# Shaping a minibinder against Immunity protein 35

A single histidine sits among four arginines at this site on Immunity protein 35. It projects from a helix of the target, near a strand that pairs with a 94-residue minibinder. All the structures and outcomes here come from a structure prediction model rather than from measurement, so real binding may differ.

Target sequence: MTAAPSPNLHSVGLGTPSAPTFEQELCELVLDTAPRLFAVVQVSDEGLADADGWVVAWGFANGDGSAHVIGIDGRARLTLSSPDRAVRHFAGRPGITSRLIWLAQPGAATTSRAEAA

Starting binder: SLLLPKKFKTVDDAIKAIEKTLNKAAKESKKYDKKELEKEYAKVTKKMKDLLITAMESPGAYLYITAPAGIVVAAEVKKDGDIYLTIYRDPSLQ

Folding the sequences together gives this model.
Amino acid sequence: MTAAPSPNLHSVGLGTPSAPTFEQELCELVLDTAPRLFAVVQVSDEGLADADGWVVAWGFANGDGSAHVIGIDGRARLTLSSPDRAVRHFAGRPGITSRLIWLAQPGAATTSRAEAA
Amino acid sequence: SLLLPKKFKTVDDAIKAIEKTLNKAAKESKKYDKKELEKEYAKVTKKMKDLLITAMESPGAYLYITAPAGIVVAAEVKKDGDIYLTIYRDPSLQ
Repeated sequence: MTAAPSPNLHSVGLGTPSAPTFEQELCELVLDTAPRLFAVVQVSDEGLADADGWVVAWGFANGDGSAHVIGIDGRARLTLSSPDRAVRHFAGRPGITSRLIWLAQPGAATTSRAEAA
Repeated sequence: SLLLPKKFKTVDDAIKAIEKTLNKAAKESKKYDKKELEKEYAKVTKKMKDLLITAMESPGAYLYITAPAGIVVAAEVKKDGDIYLTIYRDPSLQ
């Protein structure tokens, strides 16, 4: 059992060498405040062997439950009272079902300044 | 503005106003093929009609569609079901 090098200054965990940079603080702010992202996907022949799907819109949910949605070609922009309403606006034609697919909350963020180091 | 903000009670009336406005814009264009503009504007009109029909079922939506020649068709469906429609050119879209 080998002890780590002197833990004196580094074991405290707070201070100049271990303090987050302003860039790191900005990344944490973005992660803490990021809205939930989702896509609207249309599915043909759902439940059959040859089912297929494609993205028709991207959106994000606000903290108040409302959503902003942009059609995949960028031409339609909607502000809706809830993300579920986006599925209705992109319902498609008979034989096509629309689904809301949520992305996982992001676990990391970077700045363009971090790329230059 | 091609159409200053105006209130409509029905989707059909709002669509008539969109058609009238876009048809006039297509006829007055000197830069674009009139038949191509009419074809594209018909697609925009149909898309906005479908969006308005859906929004009337769940009022409280803001809807924006861009169209060729830098045109924006914007509509708000208020909670009482009134439709506020605006059509304008946005130079940044050209």

At the start, Y62, Y64 and T66 on the binder's second strand make backbone hydrogen bonds to target T79, R77 and R75. The binder's second helix rests against the histidine, target H89. Each trial modifies the parent sequence, meaning the best design so far.

## The paired strands

Trial 1 is Y62→K, replacing a tyrosine that both pairs with the backbone of target T79 and packs against that residue. Carrying Y62→K, the binder is expected to attach more firmly. Lysine keeps both contacts, while binder E40 gains a salt bridge to target R75 and binder S58 loses a hydrogen bond to target R88. The new bridge may contribute, but nothing at position 62 itself explains the gain. K62 joins the parent sequence.

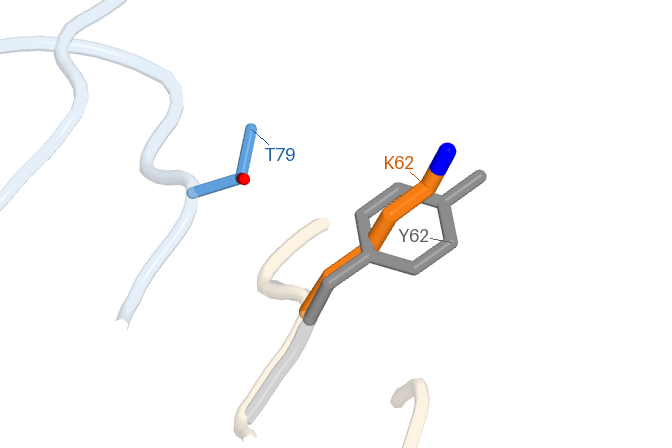
Y62→K beside target T79, with the old side chain in gray, the new one in orange and target residues in blue. Here and below, any dashes link polar atoms that lie close in one sampled model; a bond that most other predictions lack is treated as absent in the text.

Trial 2, E40→S + I65→V, changes the helix glutamate that bridges to target R75 and a strand isoleucine resting on target A76. From what the model says, the pair likely has no effect on binding. S40 makes no lasting contact and V65 only grazes R75, which suggests that neither original contact is essential. The parent sequence stays.

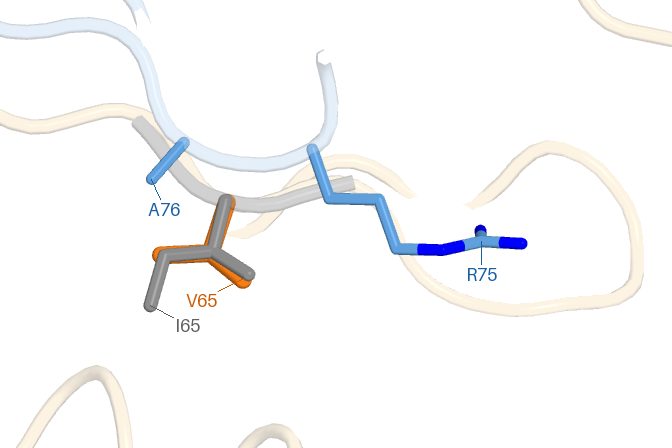
I65→V, shown with target R75 and A76.

Trial 3, E40→Y + K62→R, replaces the same glutamate along with the lysine lying against target T79. The prediction is that these substitutions make the binder bind worse. Y40 packs and hydrogen bonds with target R75 in place of the salt bridge, and R62 keeps its backbone bond but stops packing against T79. Either change could be responsible, and neither is kept.

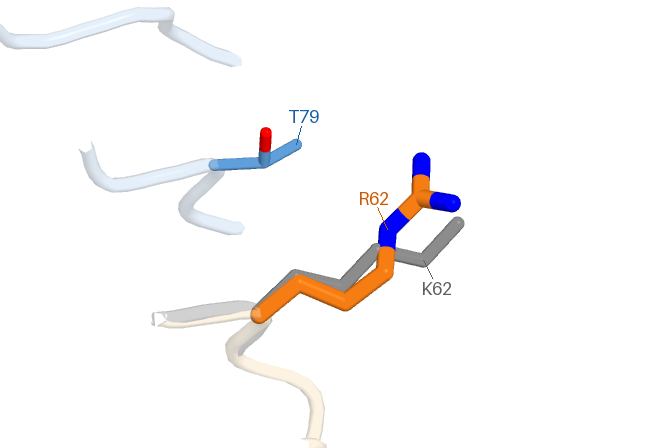
K62→R next to target T79.

Trial 4 is T66→I, at the strand position whose backbone bonds to target R75. With T66→I in place, the modelled binder appears to match the parent sequence, which is retained. The backbone bond survives, as suits an interaction that uses no side chain atoms. Binder E40 loses its bridge to R75, another hint that this bridge is dispensable.

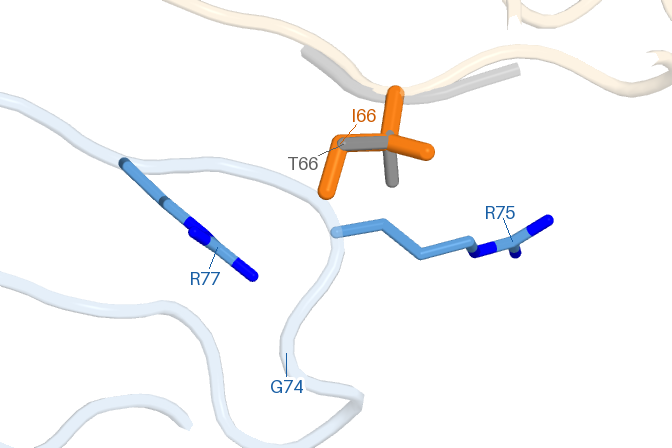
T66→I among target G74, R75 and R77.

## The helix and loop facing the target's helix

Trial 5, A55→F, enlarges a helix alanine that just brushes target H89. My read of the prediction: probably a large loss in affinity. The phenylalanine reaches target L80, R85 and H89, but binder L63 loses its packing against target L78, and binder S58 exchanges packing against R85 for a backbone hydrogen bond. The ring plausibly wedges into a space too small for it and disturbs its neighbors. A55 stays.

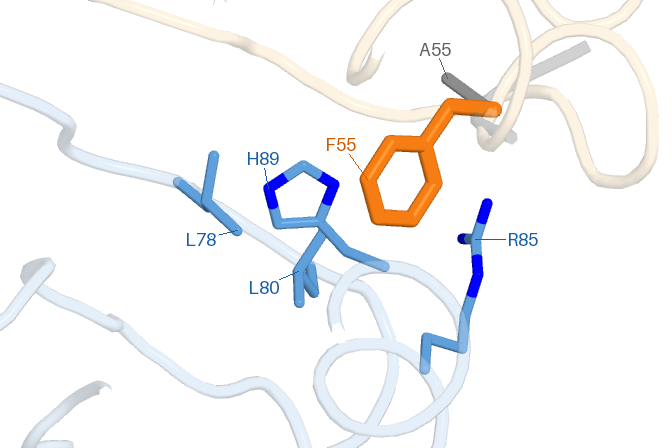
A55→F with target L78, L80, R85 and H89.

Trial 6 is S58→D, at a loop serine that hydrogen bonds to target R85 and leans against it. Carrying the aspartate, the binder is predicted to hold the target more firmly. D58 keeps the packing, forms a salt bridge with R85 and adds a hydrogen bond to target S81. A short acidic side chain seems well suited to reaching both the arginine and the serine. D58 is carried forward alongside K62.

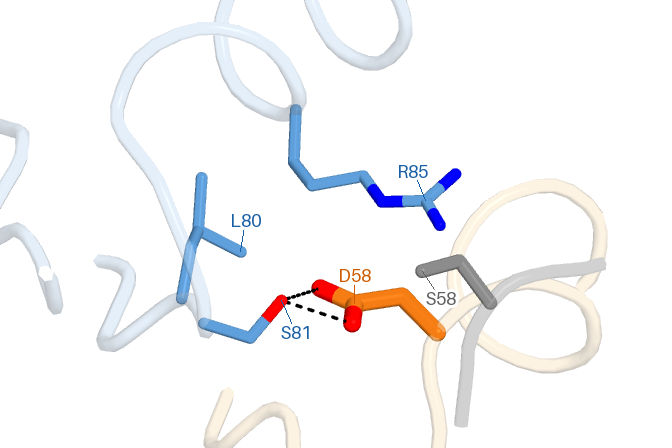
S58→D near target L80, S81 and R85.

Trial 7, L51→P, replaces a helix leucine nestled against target L78 and H89. According to the model, this likely diminishes binding. Proline has no stable contact with the target, and the neighborhood shifts: binder D58 leaves target S81 and contacts R88 and H89, while binder E57 gains a backbone hydrogen bond to R88. Proline lacks the amide hydrogen a helix relies on, so distortion may compound the lost packing. L51 is retained.

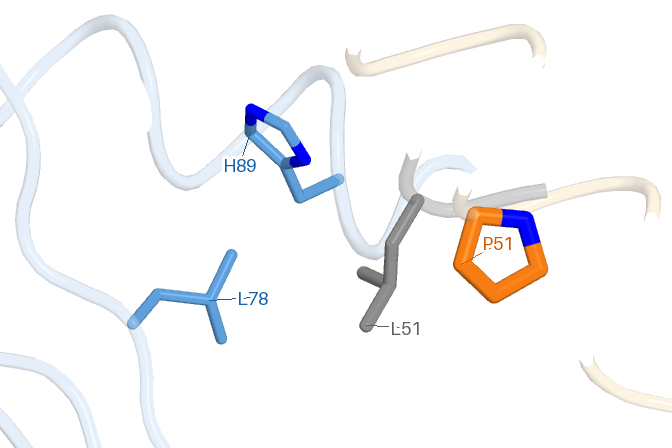
L51→P opposite target L78 and H89.

Trial 8, E40→R + E57→R, reverses two helix charges that form salt bridges with target R75 and R88, respectively. The computed verdict is that the pair makes the binder bind worse. R40 puts positive charge close to R75, and R57 only skims target R85 and R88. Lost attraction and added repulsion are both plausible causes, and this trial cannot separate them. Both glutamates stay.

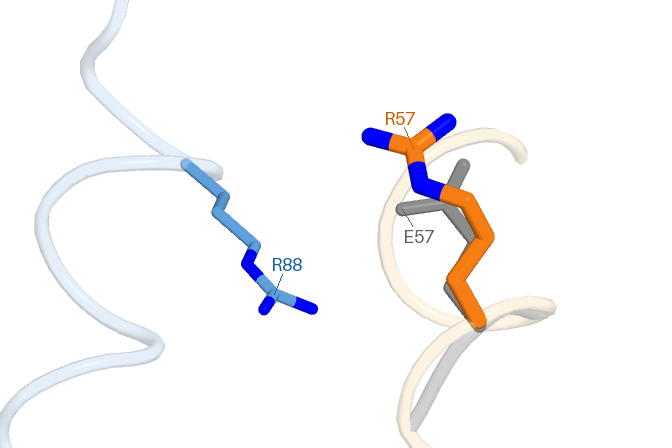
E57→R, one of the two substitutions, with target R88.

Trial 9 is D58→Q + T66→W. The aspartate engages target S81 and R85, and the threonine pairs with the backbone of target R75. With both substitutions in place, the modelled binder appears to fall far short of the parent sequence. Q58 still lies against R85 but loses the salt bridge and the S81 bond, while W66 keeps its pairing and packs against target R77. I suspect the missing carboxylate, although the bulky tryptophan may share the blame. Neither is kept.

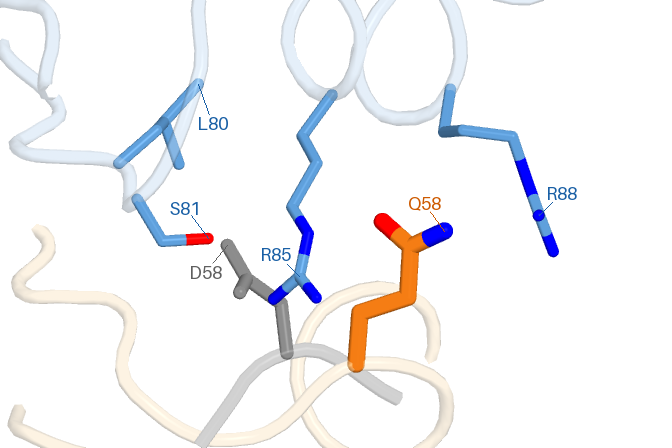
D58→Q with target L80, S81, R85 and R88.

## Across the helix and strand

Trial 10, K47→G + Y64→R, changes a helix lysine in slight contact with target A76 and the strand tyrosine that pairs with and packs against target R77. Here is how I read the model: probably no real difference in affinity. R64 keeps both contacts despite the like charge nearby, and binder I65 picks up packing against A76. The preserved contacts may offset any repulsion. The parent sequence is unchanged.

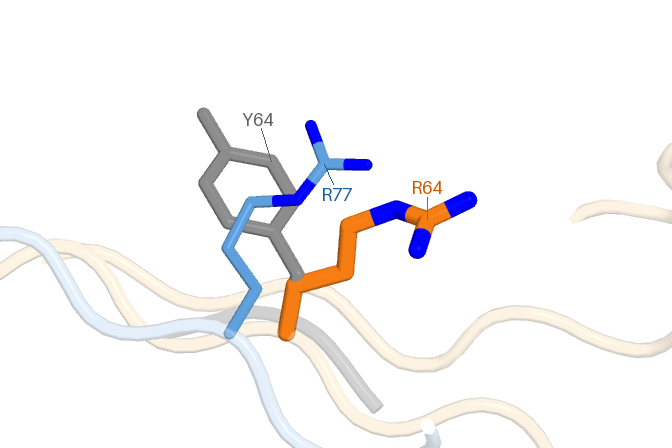
Y64→R alongside target R77.

Trial 11 tests E57→R alone, replacing the binder's salt bridge partner for target R88. Carrying this substitution, the binder is expected to attach less firmly. R57 makes only glancing contact with R88. Reversing this charge is therefore costly even with E40 intact, most likely because the ion pair is gone. E57 stays.

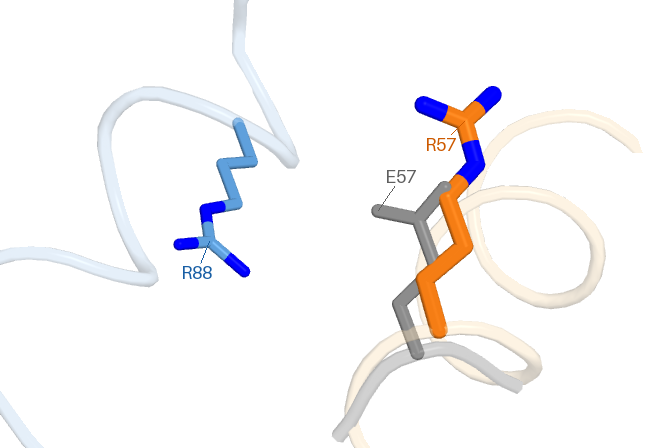
E57→R on its own, facing target R88.

Trial 12, L51→T, returns to the leucine resting on target L78 and H89. From what the model says, it likely leaves binding unchanged. Threonine hardly reaches either residue, while binder D58 gains a hydrogen bond to the backbone of target S81. Since reduced packing is tolerated here, the proline result probably owes more to the helix backbone than to the missing leucine. The parent sequence keeps L51.

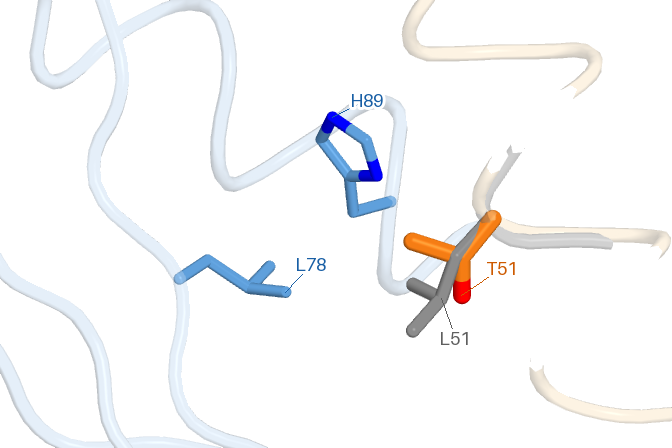
L51→T with target L78 and H89.

## Side chains along the binder's second strand

Trial 13 is G60→N, early in the strand, where glycine has only marginal contact with target T79. The prediction is that the binder binds no differently. Asparagine brushes target T79 and S81 without forming anything firm, so the position seems peripheral. It is not carried forward.

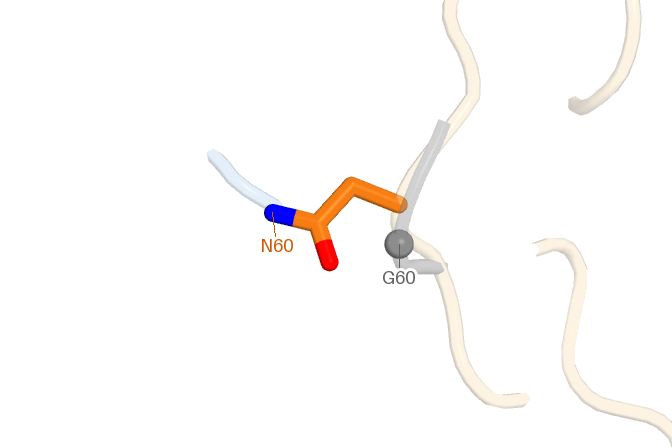
G60→N, with no target residue near enough to be drawn.

Trial 14, L63→A, trims the strand leucine that sits against target L78. With alanine in place, the modelled binder appears to underperform the parent sequence. A63 scarcely reaches target R77 and L78. A methyl group presumably buries too little of the target's leucine to replace the original hydrophobic contact, and L63 stays.

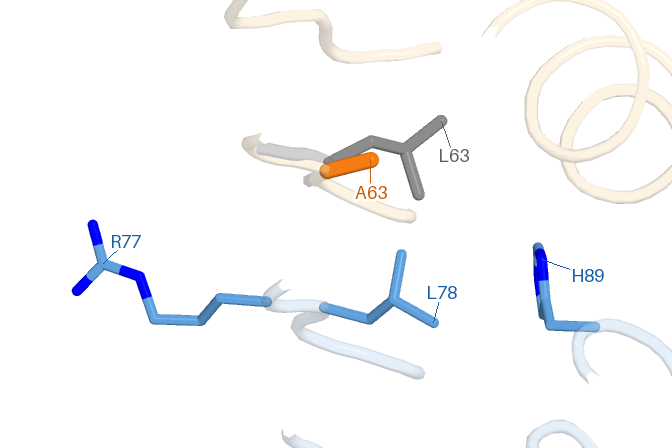
L63→A near target R77, L78 and H89.

Trial 15, K62→N + T66→E, changes two residues whose backbones pair with target T79 and R75. My read of this prediction: probably a loss in affinity. Both backbone bonds persist, so the contacts do not explain the drop. E66 forms no salt bridge, a reminder that an acid placed near an arginine need not pair with it. Neither substitution is kept.

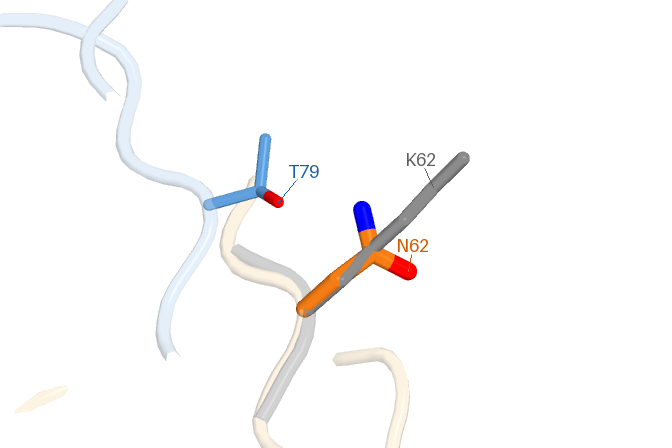
K62→N beside target T79.

Trial 16 is Y64→E + T66→I. The tyrosine pairs with and lies against target R77, and the threonine bonds to the backbone of target R75. Carrying both substitutions, the binder is predicted to attach more firmly. E64 keeps the tyrosine's contacts and adds a salt bridge to R77, while I66 keeps its backbone bond and packs against both arginines.

T66→I alone is neutral in an earlier parent sequence, which points toward the glutamate. However, the isoleucine's packing appears only in this combination, so the two may cooperate. Both enter the parent sequence.

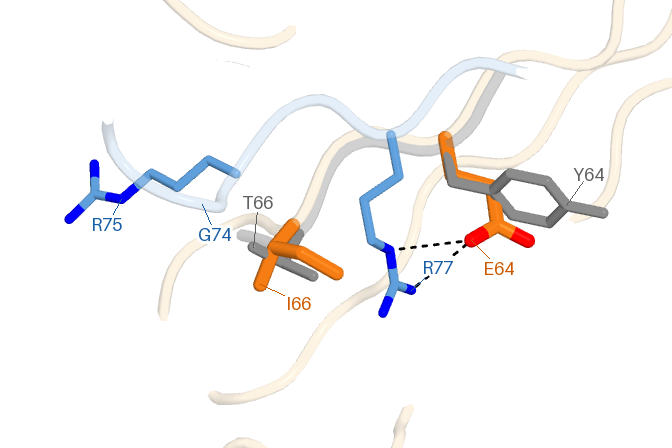
Y64→E + T66→I with target G74, R75 and R77.

Trial 17, K62→M + I65→Q, replaces the lysine paired with target T79 and an isoleucine that now only grazes target R75. Going by the model, the pair likely weakens binding. M62 keeps the backbone bond and adds packing against T79, while Q65 lightly touches target R75 and A76. The contacts offer no clear cause, though losing either the lysine or a strand-favoring isoleucine could matter. The parent sequence stands.

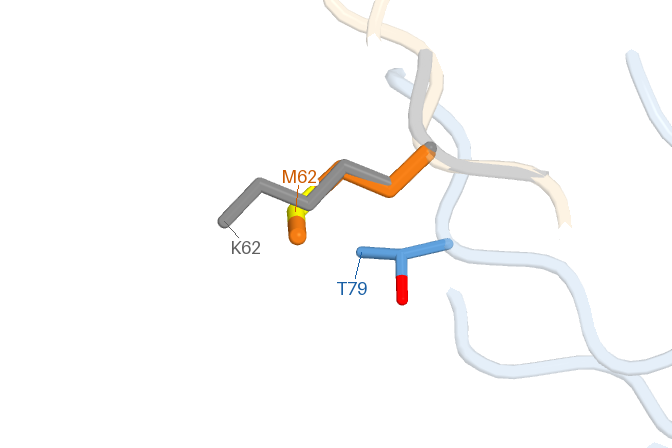
K62→M next to target T79.

Trial 18, A55→N + A61→T, enlarges two alanines, one on the helix just touching target H89 and one on the strand just touching target T79 and L80. The computed result is that the binder binds far worse. N55 still makes little contact with H89, and T61 now presses against L80. Crowding would fit the earlier A55→F result, but the contacts do not establish it and neither substitution is isolated. Both alanines stay.

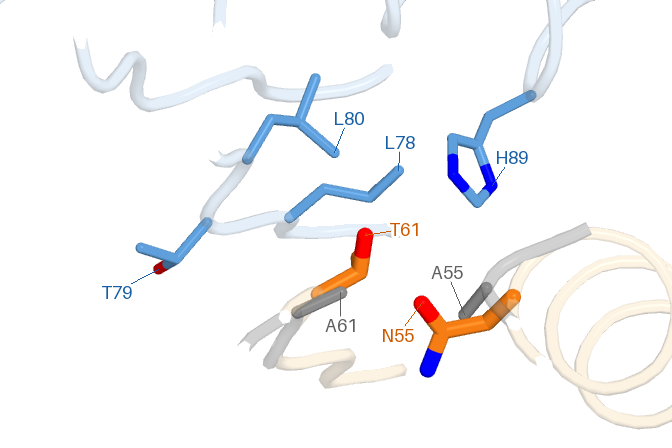
A55→N + A61→T with target L78, T79, L80 and H89.

Trial 19, L63→D, puts an acid in place of the leucine that meets target L78. With L63→D in place, the modelled binder appears to trail the parent sequence by a wide margin. Aspartate still packs against L78, so the likely problem is chemistry: a carboxylate held against a leucine gives up water without gaining a charged partner. L63 is retained.

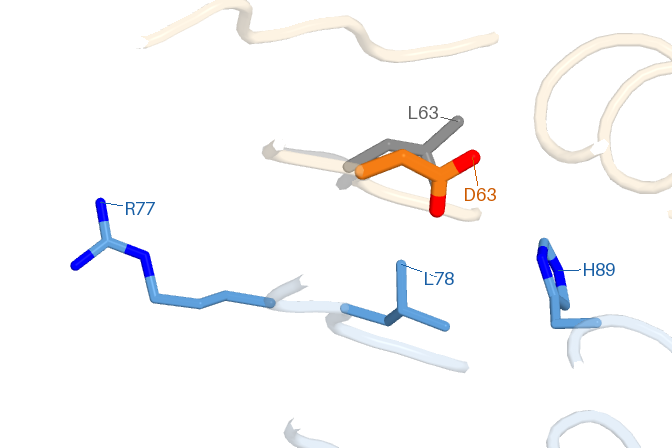
L63→D among target R77, L78 and H89.

## The whole interface

The best design is the one from trial 16, carrying S58→D + Y62→K + Y64→E + T66→I. It is predicted to bind far better than the starting binder, and its interface is modelled with confidence.

Final binder: SLLLPKKFKTVDDAIKAIEKTLNKAAKESKKYDKKELEKEYAKVTKKMKDLLITAMEDPGAKLEIIAPAGIVVAAEVKKDGDIYLTIYRDPSLQ

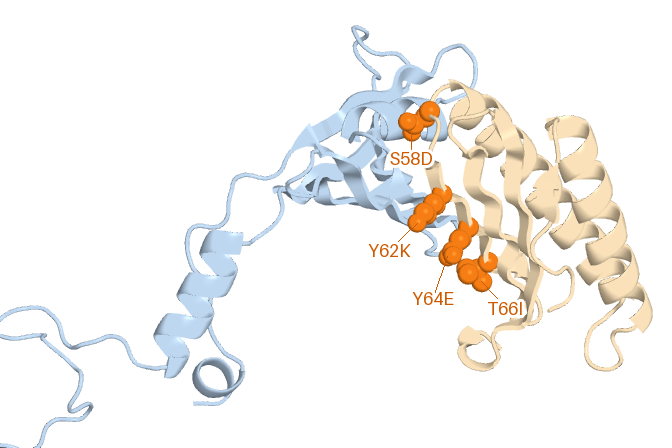
The final complex, with the target in pale blue, the binder in pale orange and the side chains that differ from the start as orange spheres.

Against this target, the predictions favor a binder strand whose positions 62, 64 and 66 pair with the backbone of target T79, R77 and R75. They also favor acids placed where they can reach particular arginines: binder E57 for target R88, D58 for R85 and the nearby S81, and E64 for R77, the last in combination with I66. The bridge from binder E40 to target R75 looks optional. Lysine is preferred to tyrosine at binder position 62, for reasons the contacts leave unclear.

Amid these charges, the predictions favor a sizeable hydrophobic side chain at binder position 63 to cover target L78. Binder L51 and T54 rest against target H89, although position 51 tolerates threonine and position 54 is untested. Binder positions 55 and 61 fare best as alanines among the variants tried, with direct evidence only for 55. The binder changes to avoid are bulk at 55, proline at 51, a positive charge at 57, and a truncated or, above all, acidic side chain at 63.